Client: The target is a DUF1652 domain-containing protein from Pseudomonadaceae: MMSVLEQRHIVECAFLPLACSCSIDGSESVTIQIRDPVTAQVYLNVTGISRAELSTSRQISQLVMQLRQDLRTLNSGTAVQRA

The starting design is a 94-residue minibinder: HISKKEKAILALIIFLEMRNMDQANTDTVNELLPIRGSKLARRKIKILKEGDKMLSKIYSKIDRWDENSDEKALKEALELMEKYKKEFGKVVNN

Backbone model:
Amino acid sequence: MMSVLEQRHIVECAFLPLACSCSIDGSESVTIQIRDPVTAQVYLNVTGISRAELSTSRQISQLVMQLRQDLRTLNSGTAVQRA
Amino acid sequence: HISKKEKAILALIIFLEMRNMDQANTDTVNELLPIRGSKLARRKIKILKEGDKMLSKIYSKIDRWDENSDEKALKEALELMEKYKKEFGKVVNN
Repeated sequence: MMSVLEQRHIVECAFLPLACSCSIDGSESVTIQIRDPVTAQVYLNVTGISRAELSTSRQISQLVMQLRQDLRTLNSGTAVQRA
Repeated sequence: HISKKEKAILALIIFLEMRNMDQANTDTVNELLPIRGSKLARRKIKILKEGDKMLSKIYSKIDRWDENSDEKALKEALELMEKYKKEFGKVVNN
């Protein structure tokens, strides 16, 4: 089981060169925000991610895959929320 | 025989490689699903499901290595990663 710091680092590095911040609100909820590294425009702001959904390396990988898909389908500035 | 820092860097490299292989498998399945009436497409999807099972096994060995410092699990994961590329690389990349 990965530590919180490892989980944050892996997620944030997975979106380079985009600016990704991964924060934990309380012990159970994760928020991921992905921004343009130059303009700071927010592309995605996903809240309410359960820490339990990030307990294995494949779960983290699949979250990153889903978020990358959401970025690809973003066309009208729609924010994507995951609960 | 690796330091904590070296382990963390190696874990990141392996994670990014696994994500790339996992994404490619998923994307290829999604491209084939609309045409699954085709015999060729159904065969490729079946092969990709076997690839998915191998990916799951690799992820499990990576988790074991990360949690327990089980270097045998790391060696096995790396060997399976190479086997995956040999067996499924053409289906996924084509």

Where do they meet?

Consultant: The binder's first helix lies against target Ile10, Cys13 and Ala14 and a helical stretch from Ile60 to Arg68. Its second helix meets target Thr56, Ser57, Arg58 and Ser61 and reaches Met1. All structures and binding effects here come from computation, not measurement. Each step is compared with the reference, the best design so far.

Client: What does L12P do?

Consultant: It is predicted to be tolerated, with little change, so the start remains the reference. Binder Leu12 rests against target Cys13, whereas proline touches His9 instead. Binder Phe15 also picks up target Ser57.

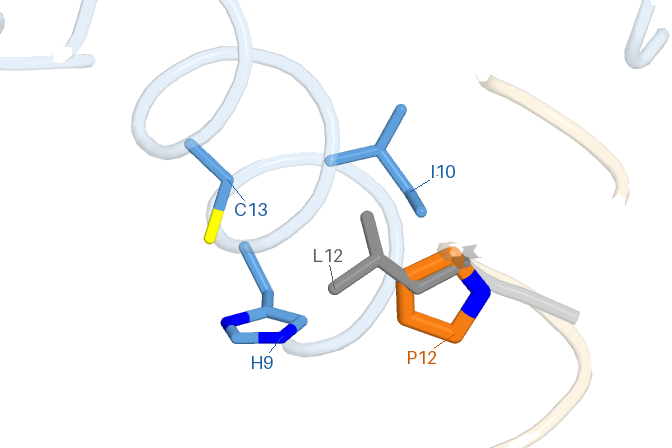
L12P near target His9, Ile10 and Cys13, with the old side chain gray, the new one orange and target residues blue. The close-ups each come from a single predicted structure, whose polar contacts are dashed; some don't hold up in repeat predictions, and the text doesn't count them.

Client: And L12P+T26V?

Consultant: That underperforms badly in silico and is dropped. Binder Thr26 only grazes target Met65, and the variant cannot be placed reliably, so contacts offer no explanation. Since L12P alone is tolerated, suspicion falls on T26V or the combination.

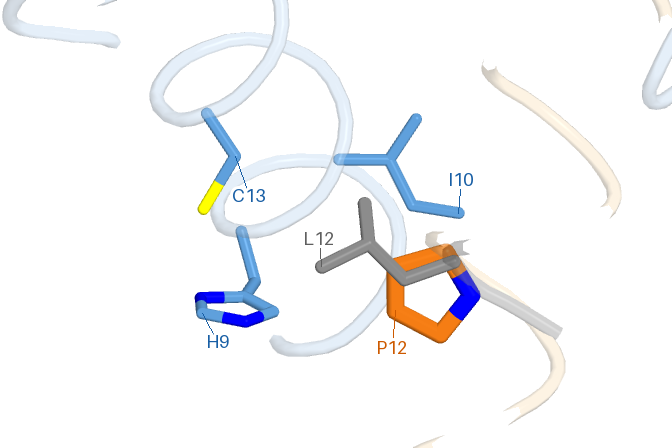
L12P overlaid on the earlier design's pose, beside target His9, Ile10 and Cys13.

Client: What about D52Y?

Consultant: It is predicted to be severely damaging and is not kept. Asp52, on the binder's second helix, forms a salt bridge with target Arg58. No dependable arrangement emerges with tyrosine, but losing the charge and adding bulk are both plausible causes.

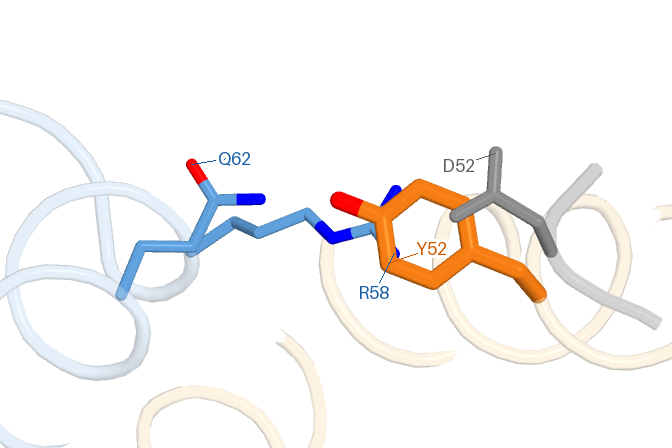
D52Y overlaid on the earlier design's pose, beside target Arg58 and Gln62.

Client: How does R19V fare?

Consultant: It outperforms the start by a wide margin in silico and becomes the reference. Arg19, on the binder's first helix, lies against target Val64, Met65 and Arg68, bringing two positive charges together. The small, neutral valine sits against target Ser61, and binder Asn20 gains a hydrogen bond to target Arg68. Relief of repulsion probably contributes.

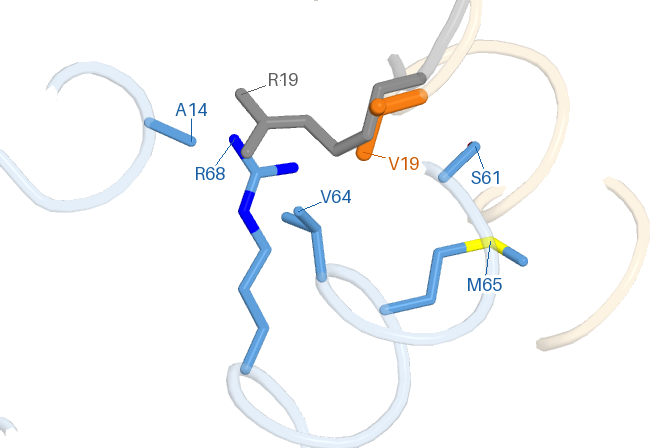
R19V among target Ala14, Ser61, Val64, Met65 and Arg68.

Client: What happens with L12P+D66V?

Consultant: The pair is predicted to be advantageous, and both mutations carry forward. In this reference, binder Leu12 touches target Ile10 and Cys13. Proline touches His9 and Cys13, and the backbone of binder Ala8 gains a hydrogen bond to that histidine. Binder Asp66 hardly reaches the target, while valine makes a nonpolar contact with its Met2. Binder Asp63 and Glu67 also gain contacts with target Thr56 and Met1, respectively. This step cannot divide the credit.

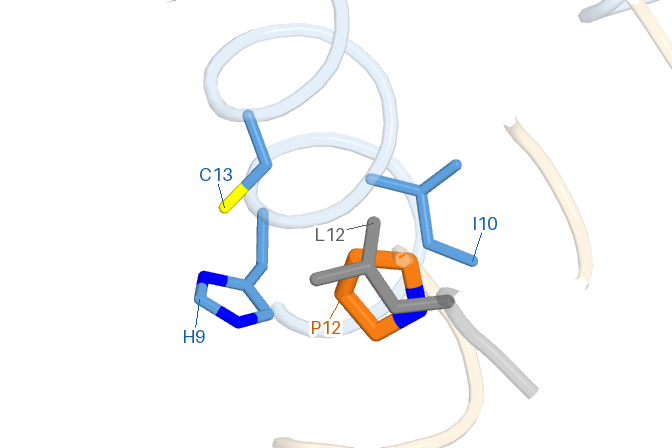
L12P with target His9, Ile10 and Cys13.

Client: And K7Y+I62Y?

Consultant: This outperforms the reference in silico and replaces it. Binder Lys7 and Ile62 merely brush target Glu6 and Ser57. Tyr7 now lies against Glu6 and hydrogen-bonds to it, while Tyr62 settles onto Ser57. Binder Pro12 adds target Ile10, though binder Asp63 leaves target Thr56. The broad rings may fill out the interface, but neither is assessed alone.

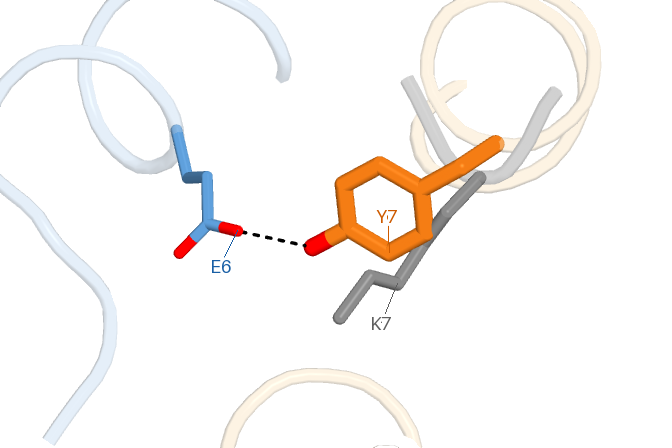
K7Y beside target Glu6.

Client: What does Q23E+A41P do?

Consultant: It is predicted to be neutral, so the reference stands. Binder Gln23 touches target Met65 and hydrogen-bonds to Arg68; glutamate keeps Met65 and forms salt bridges with Arg68 and Arg72. Meanwhile, binder Tyr7 loses target Glu6. Binder position 41 makes no lasting target contact either way.

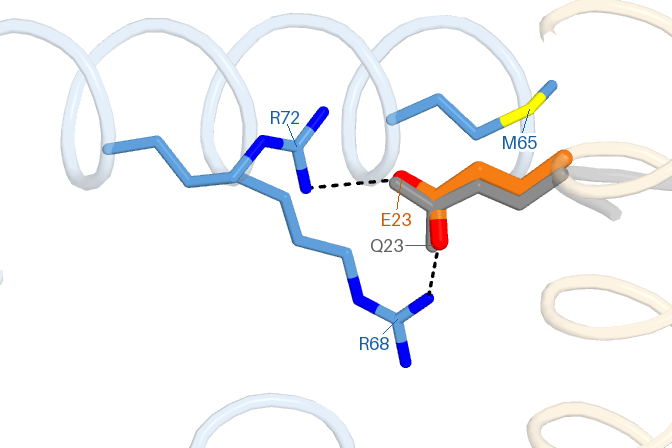
Q23E with target Met65, Arg68 and Arg72.

Client: How about E67L?

Consultant: It underperforms in silico and is set aside. Glu67, on the binder's second helix, hydrogen-bonds to the backbone of target Met1. Leucine touches Met1 and Met2, but its side chain cannot make that bond, and binder Pro12 loses target Ile10. The greasy contact apparently does not repay those losses.

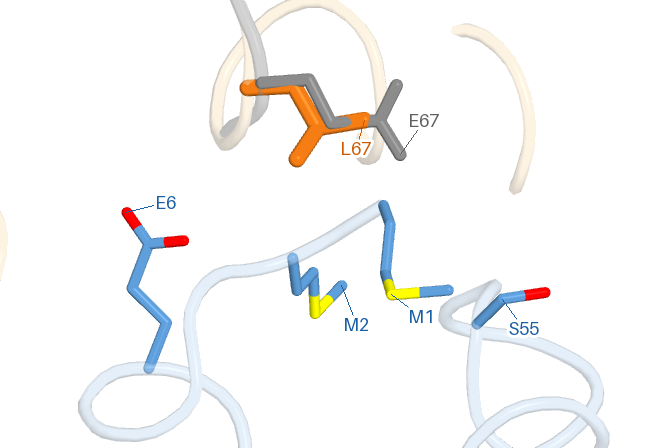
E67L near target Met1, Met2, Glu6 and Ser55.

Client: And P12T+N20Q?

Consultant: The pair is predicted to be damaging and is dropped. Binder Pro12 touches target His9, Ile10 and Cys13, while threonine keeps only Cys13. The longer binder Gln20 loses Asn20's hydrogen bond to target Arg68. Binder Tyr7 and Ala8 also lose their bonds to target Glu6 and His9. Either mutation could be responsible.

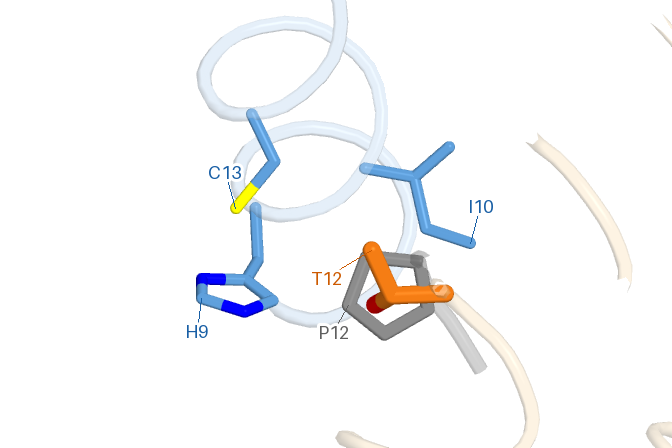
P12T beside target His9, Ile10 and Cys13.

Client: What comes of N20D+E67M?

Consultant: It underperforms in silico, leaving the reference unchanged. Binder Asp20 turns the hydrogen bond with target Arg68 into a salt bridge. Binder Met67 touches target Met1 and Met2 but gives up the backbone bond. That echoes E67L, though the two mutations' effects are not separated.

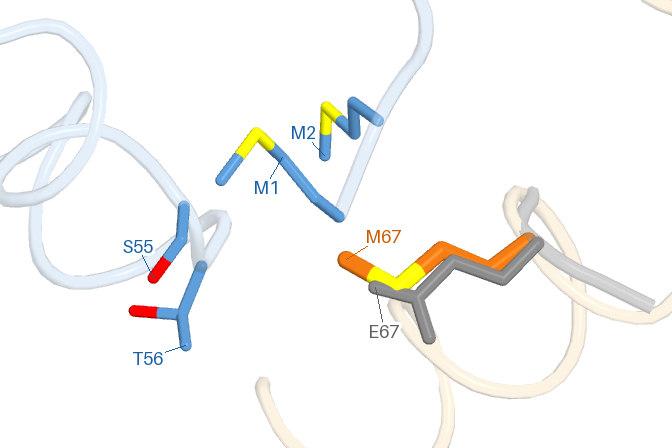
E67M near target Met1, Met2, Ser55 and Thr56.

Client: And P12I+S56A?

Consultant: This is predicted to be damaging, and neither is kept. Binder Ile12 retains target Ile10 and Cys13 but not His9, and the hydrogen bonds from binder Tyr7 and Ala8 disappear again. Binder position 56 only skims target Arg58 as serine or alanine, so position 12 seems the likelier cause.

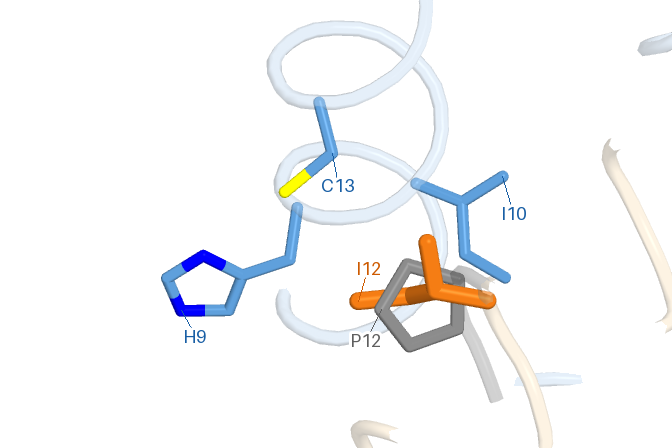
P12I with target His9, Ile10 and Cys13.

Client: What about F15V+Q23H?

Consultant: It underperforms heavily in silico and is discarded. The ring of binder Phe15 spans target Ile10, Ser57, Ile60, Ser61 and Val64, whereas valine reaches only Ile10, probably leaving a hollow. Binder His23 keeps target Met65 but loses the bond to Arg68, and binder Glu67 loses its bond to target Met1. The blame may be shared.

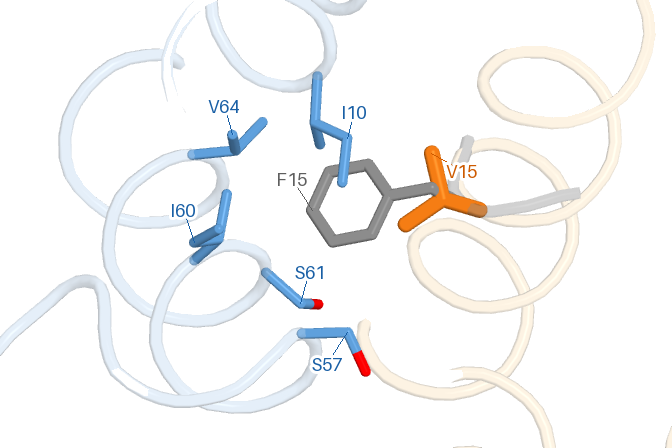
F15V among target Ile10, Ser57, Ile60, Ser61 and Val64.

Client: And F15Q by itself?

Consultant: It is predicted to be damaging, so binder Phe15 stays. Glutamine touches target Ile10 and Ser57 and hydrogen-bonds to Ser61 and the Ser57 backbone, but abandons Ile60 and Val64. Elsewhere along the binder's first helix, contacts are both gained and lost. New polar bonds seem a poor exchange for a ring covering nonpolar surface.

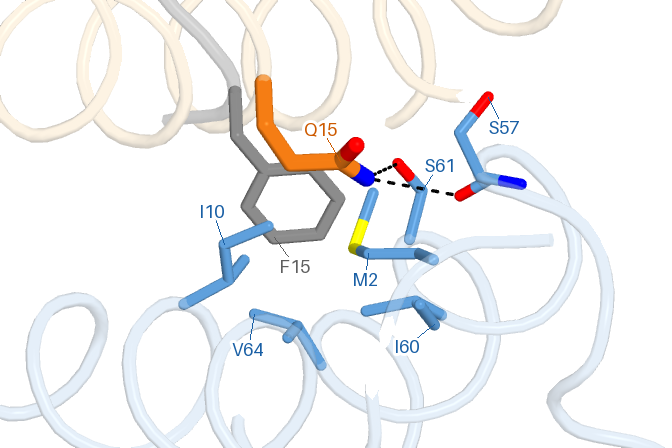
F15Q among target Met2, Ile10, Ser57, Ile60, Ser61 and Val64.

Client: How does Y59Q+E67V do?

Consultant: It underperforms in silico and is not adopted. Binder Tyr59 lies across target Ser57, Arg58 and Ser61, hydrogen-bonding to the last. Glutamine bonds to Ser57 and Arg58 but leaves Ser61. Binder Val67 trades target Met1 for Met2. Among other shifts, binder Asp22 loses its salt bridge with target Arg58, so no single cause stands out.

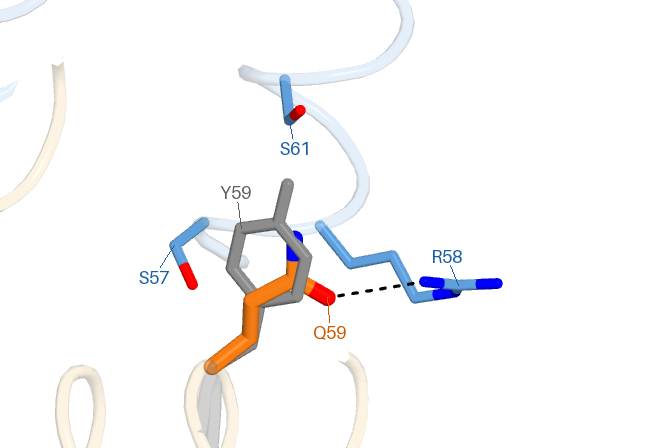
Y59Q beside target Ser57, Arg58 and Ser61.

Client: And Q23D+Y59D?

Consultant: That is predicted to be very damaging, and the reference holds. It removes binder Gln23 from target Met65 and Arg68, and the binder's Tyr59 ring from target Ser57, Arg58 and Ser61. Short aspartates may fail to cover these surfaces, but the modelled complex is too uncertain to show their contacts.

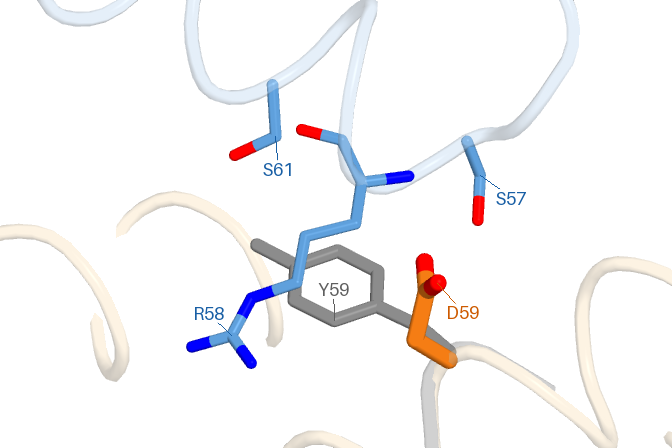
Y59D overlaid on the earlier design's pose, beside target Ser57, Arg58 and Ser61.

Client: What does Y7F+Y62V do?

Consultant: It underperforms in silico, so both tyrosines remain. Binder Phe7 touches target Met2, Glu6 and Ile10 but lacks the hydroxyl that bonds to Glu6. Binder Val62 falls short of target Ser57, and binder Asp63 and Glu67 lose some packing. The missing hydroxyl, the missing ring or both could matter.

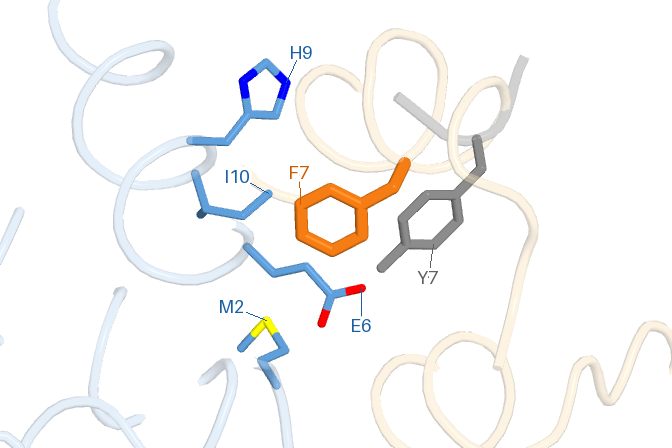
Y7F near target Met2, Glu6, His9 and Ile10.

Client: And P12L?

Consultant: Restoring leucine is predicted to be damaging, so proline stays. Leucine keeps target Ile10 and Cys13 but loses His9, and binder Tyr7 and Ala8 lose their hydrogen bonds, as in the threonine and isoleucine variants. Proline often strains a helix, yet here its compact ring may let this stretch approach the target. Its neutral showing in the starting design suggests that the benefit depends on its surroundings.

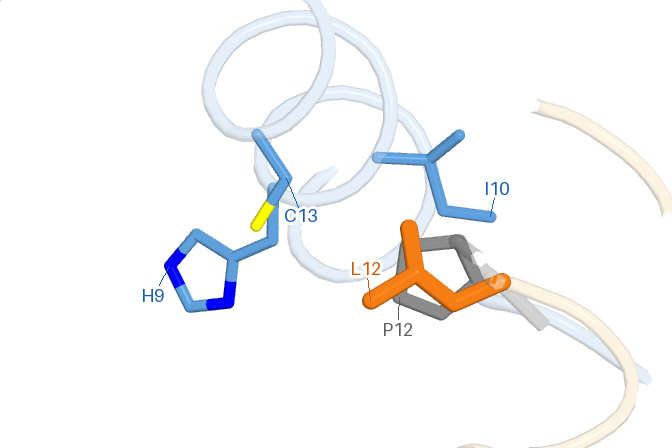
P12L beside target His9, Ile10 and Cys13.

Client: What about Q23E alone?

Consultant: It is predicted to be tolerated, without gain, and is not carried forward. Binder Glu23 still touches target Met65 and replaces the hydrogen bond to Arg68 with salt bridges to Arg68 and Arg72. The cost of drawing charges out of water may offset their attraction.

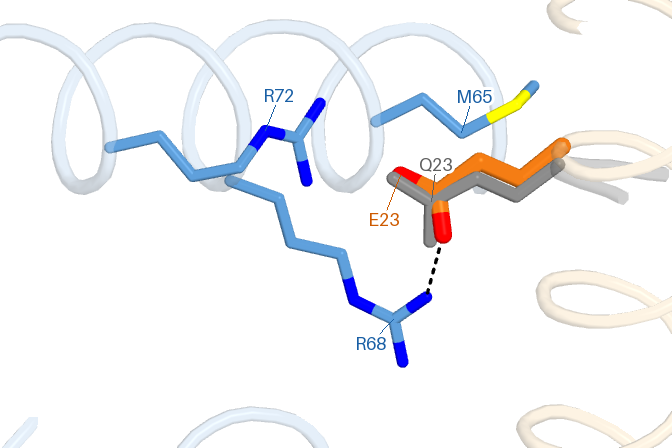
Q23E near target Met65, Arg68 and Arg72.

Client: And Q23E+S56D?

Consultant: It roughly matches the reference in silico and does not replace it. Binder Glu23 makes the same salt bridges, and binder Asp56 adds one with target Arg58, which serine scarcely reaches. Binder Tyr7 loses its packing against target Glu6. Again, extra charge pairs bring no evident benefit.

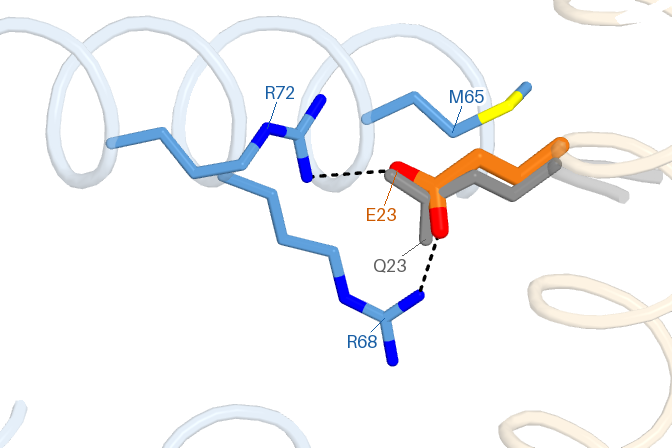
Q23E beside target Met65, Arg68 and Arg72.

Client: Which design ranks best overall?

Consultant: The one carrying K7Y+L12P+R19V+I62Y+D66V, which far outperforms the start in silico and has a confidently predicted interface: HISKKEYAILAPIIFLEMVNMDQANTDTVNELLPIRGSKLARRKIKILKEGDKMLSKIYSKYDRWVENSDEKALKEALELMEKYKKEFGKVVNN

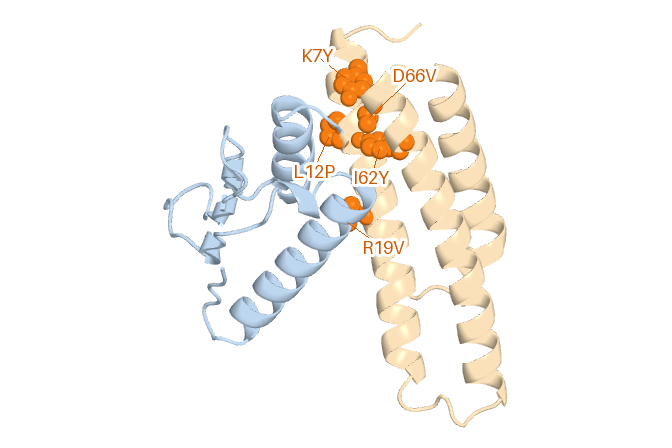
The final complex, with the target pale blue, the binder pale orange and side chains that differ from the start as orange spheres.

Client: So what does this target want from a binder?

Consultant: On the binder's first helix, the predictions favor aromatic Phe15 over target Ile10, Ile60 and Val64, a small neutral residue such as valine at 19, and, in this setting, Pro12 against target His9. On the second helix, they favor acidic Asp52 facing target Arg58, and Glu67 accepting a hydrogen bond from the target's Met1 backbone.

Support for other binder positions comes only from paired mutations: Tyr7 at target Glu6, Tyr59 and Tyr62 around target Ser57, and Val66 at target Met2. Binder position 23 takes glutamine or glutamate about equally well.

The predictions argue against arginine at binder position 19, near target Arg68, as well as smaller or polar replacements for Phe15, a bulky neutral residue at 52 and nonpolar side chains at 67. They also give no reason to add salt bridges for their own sake.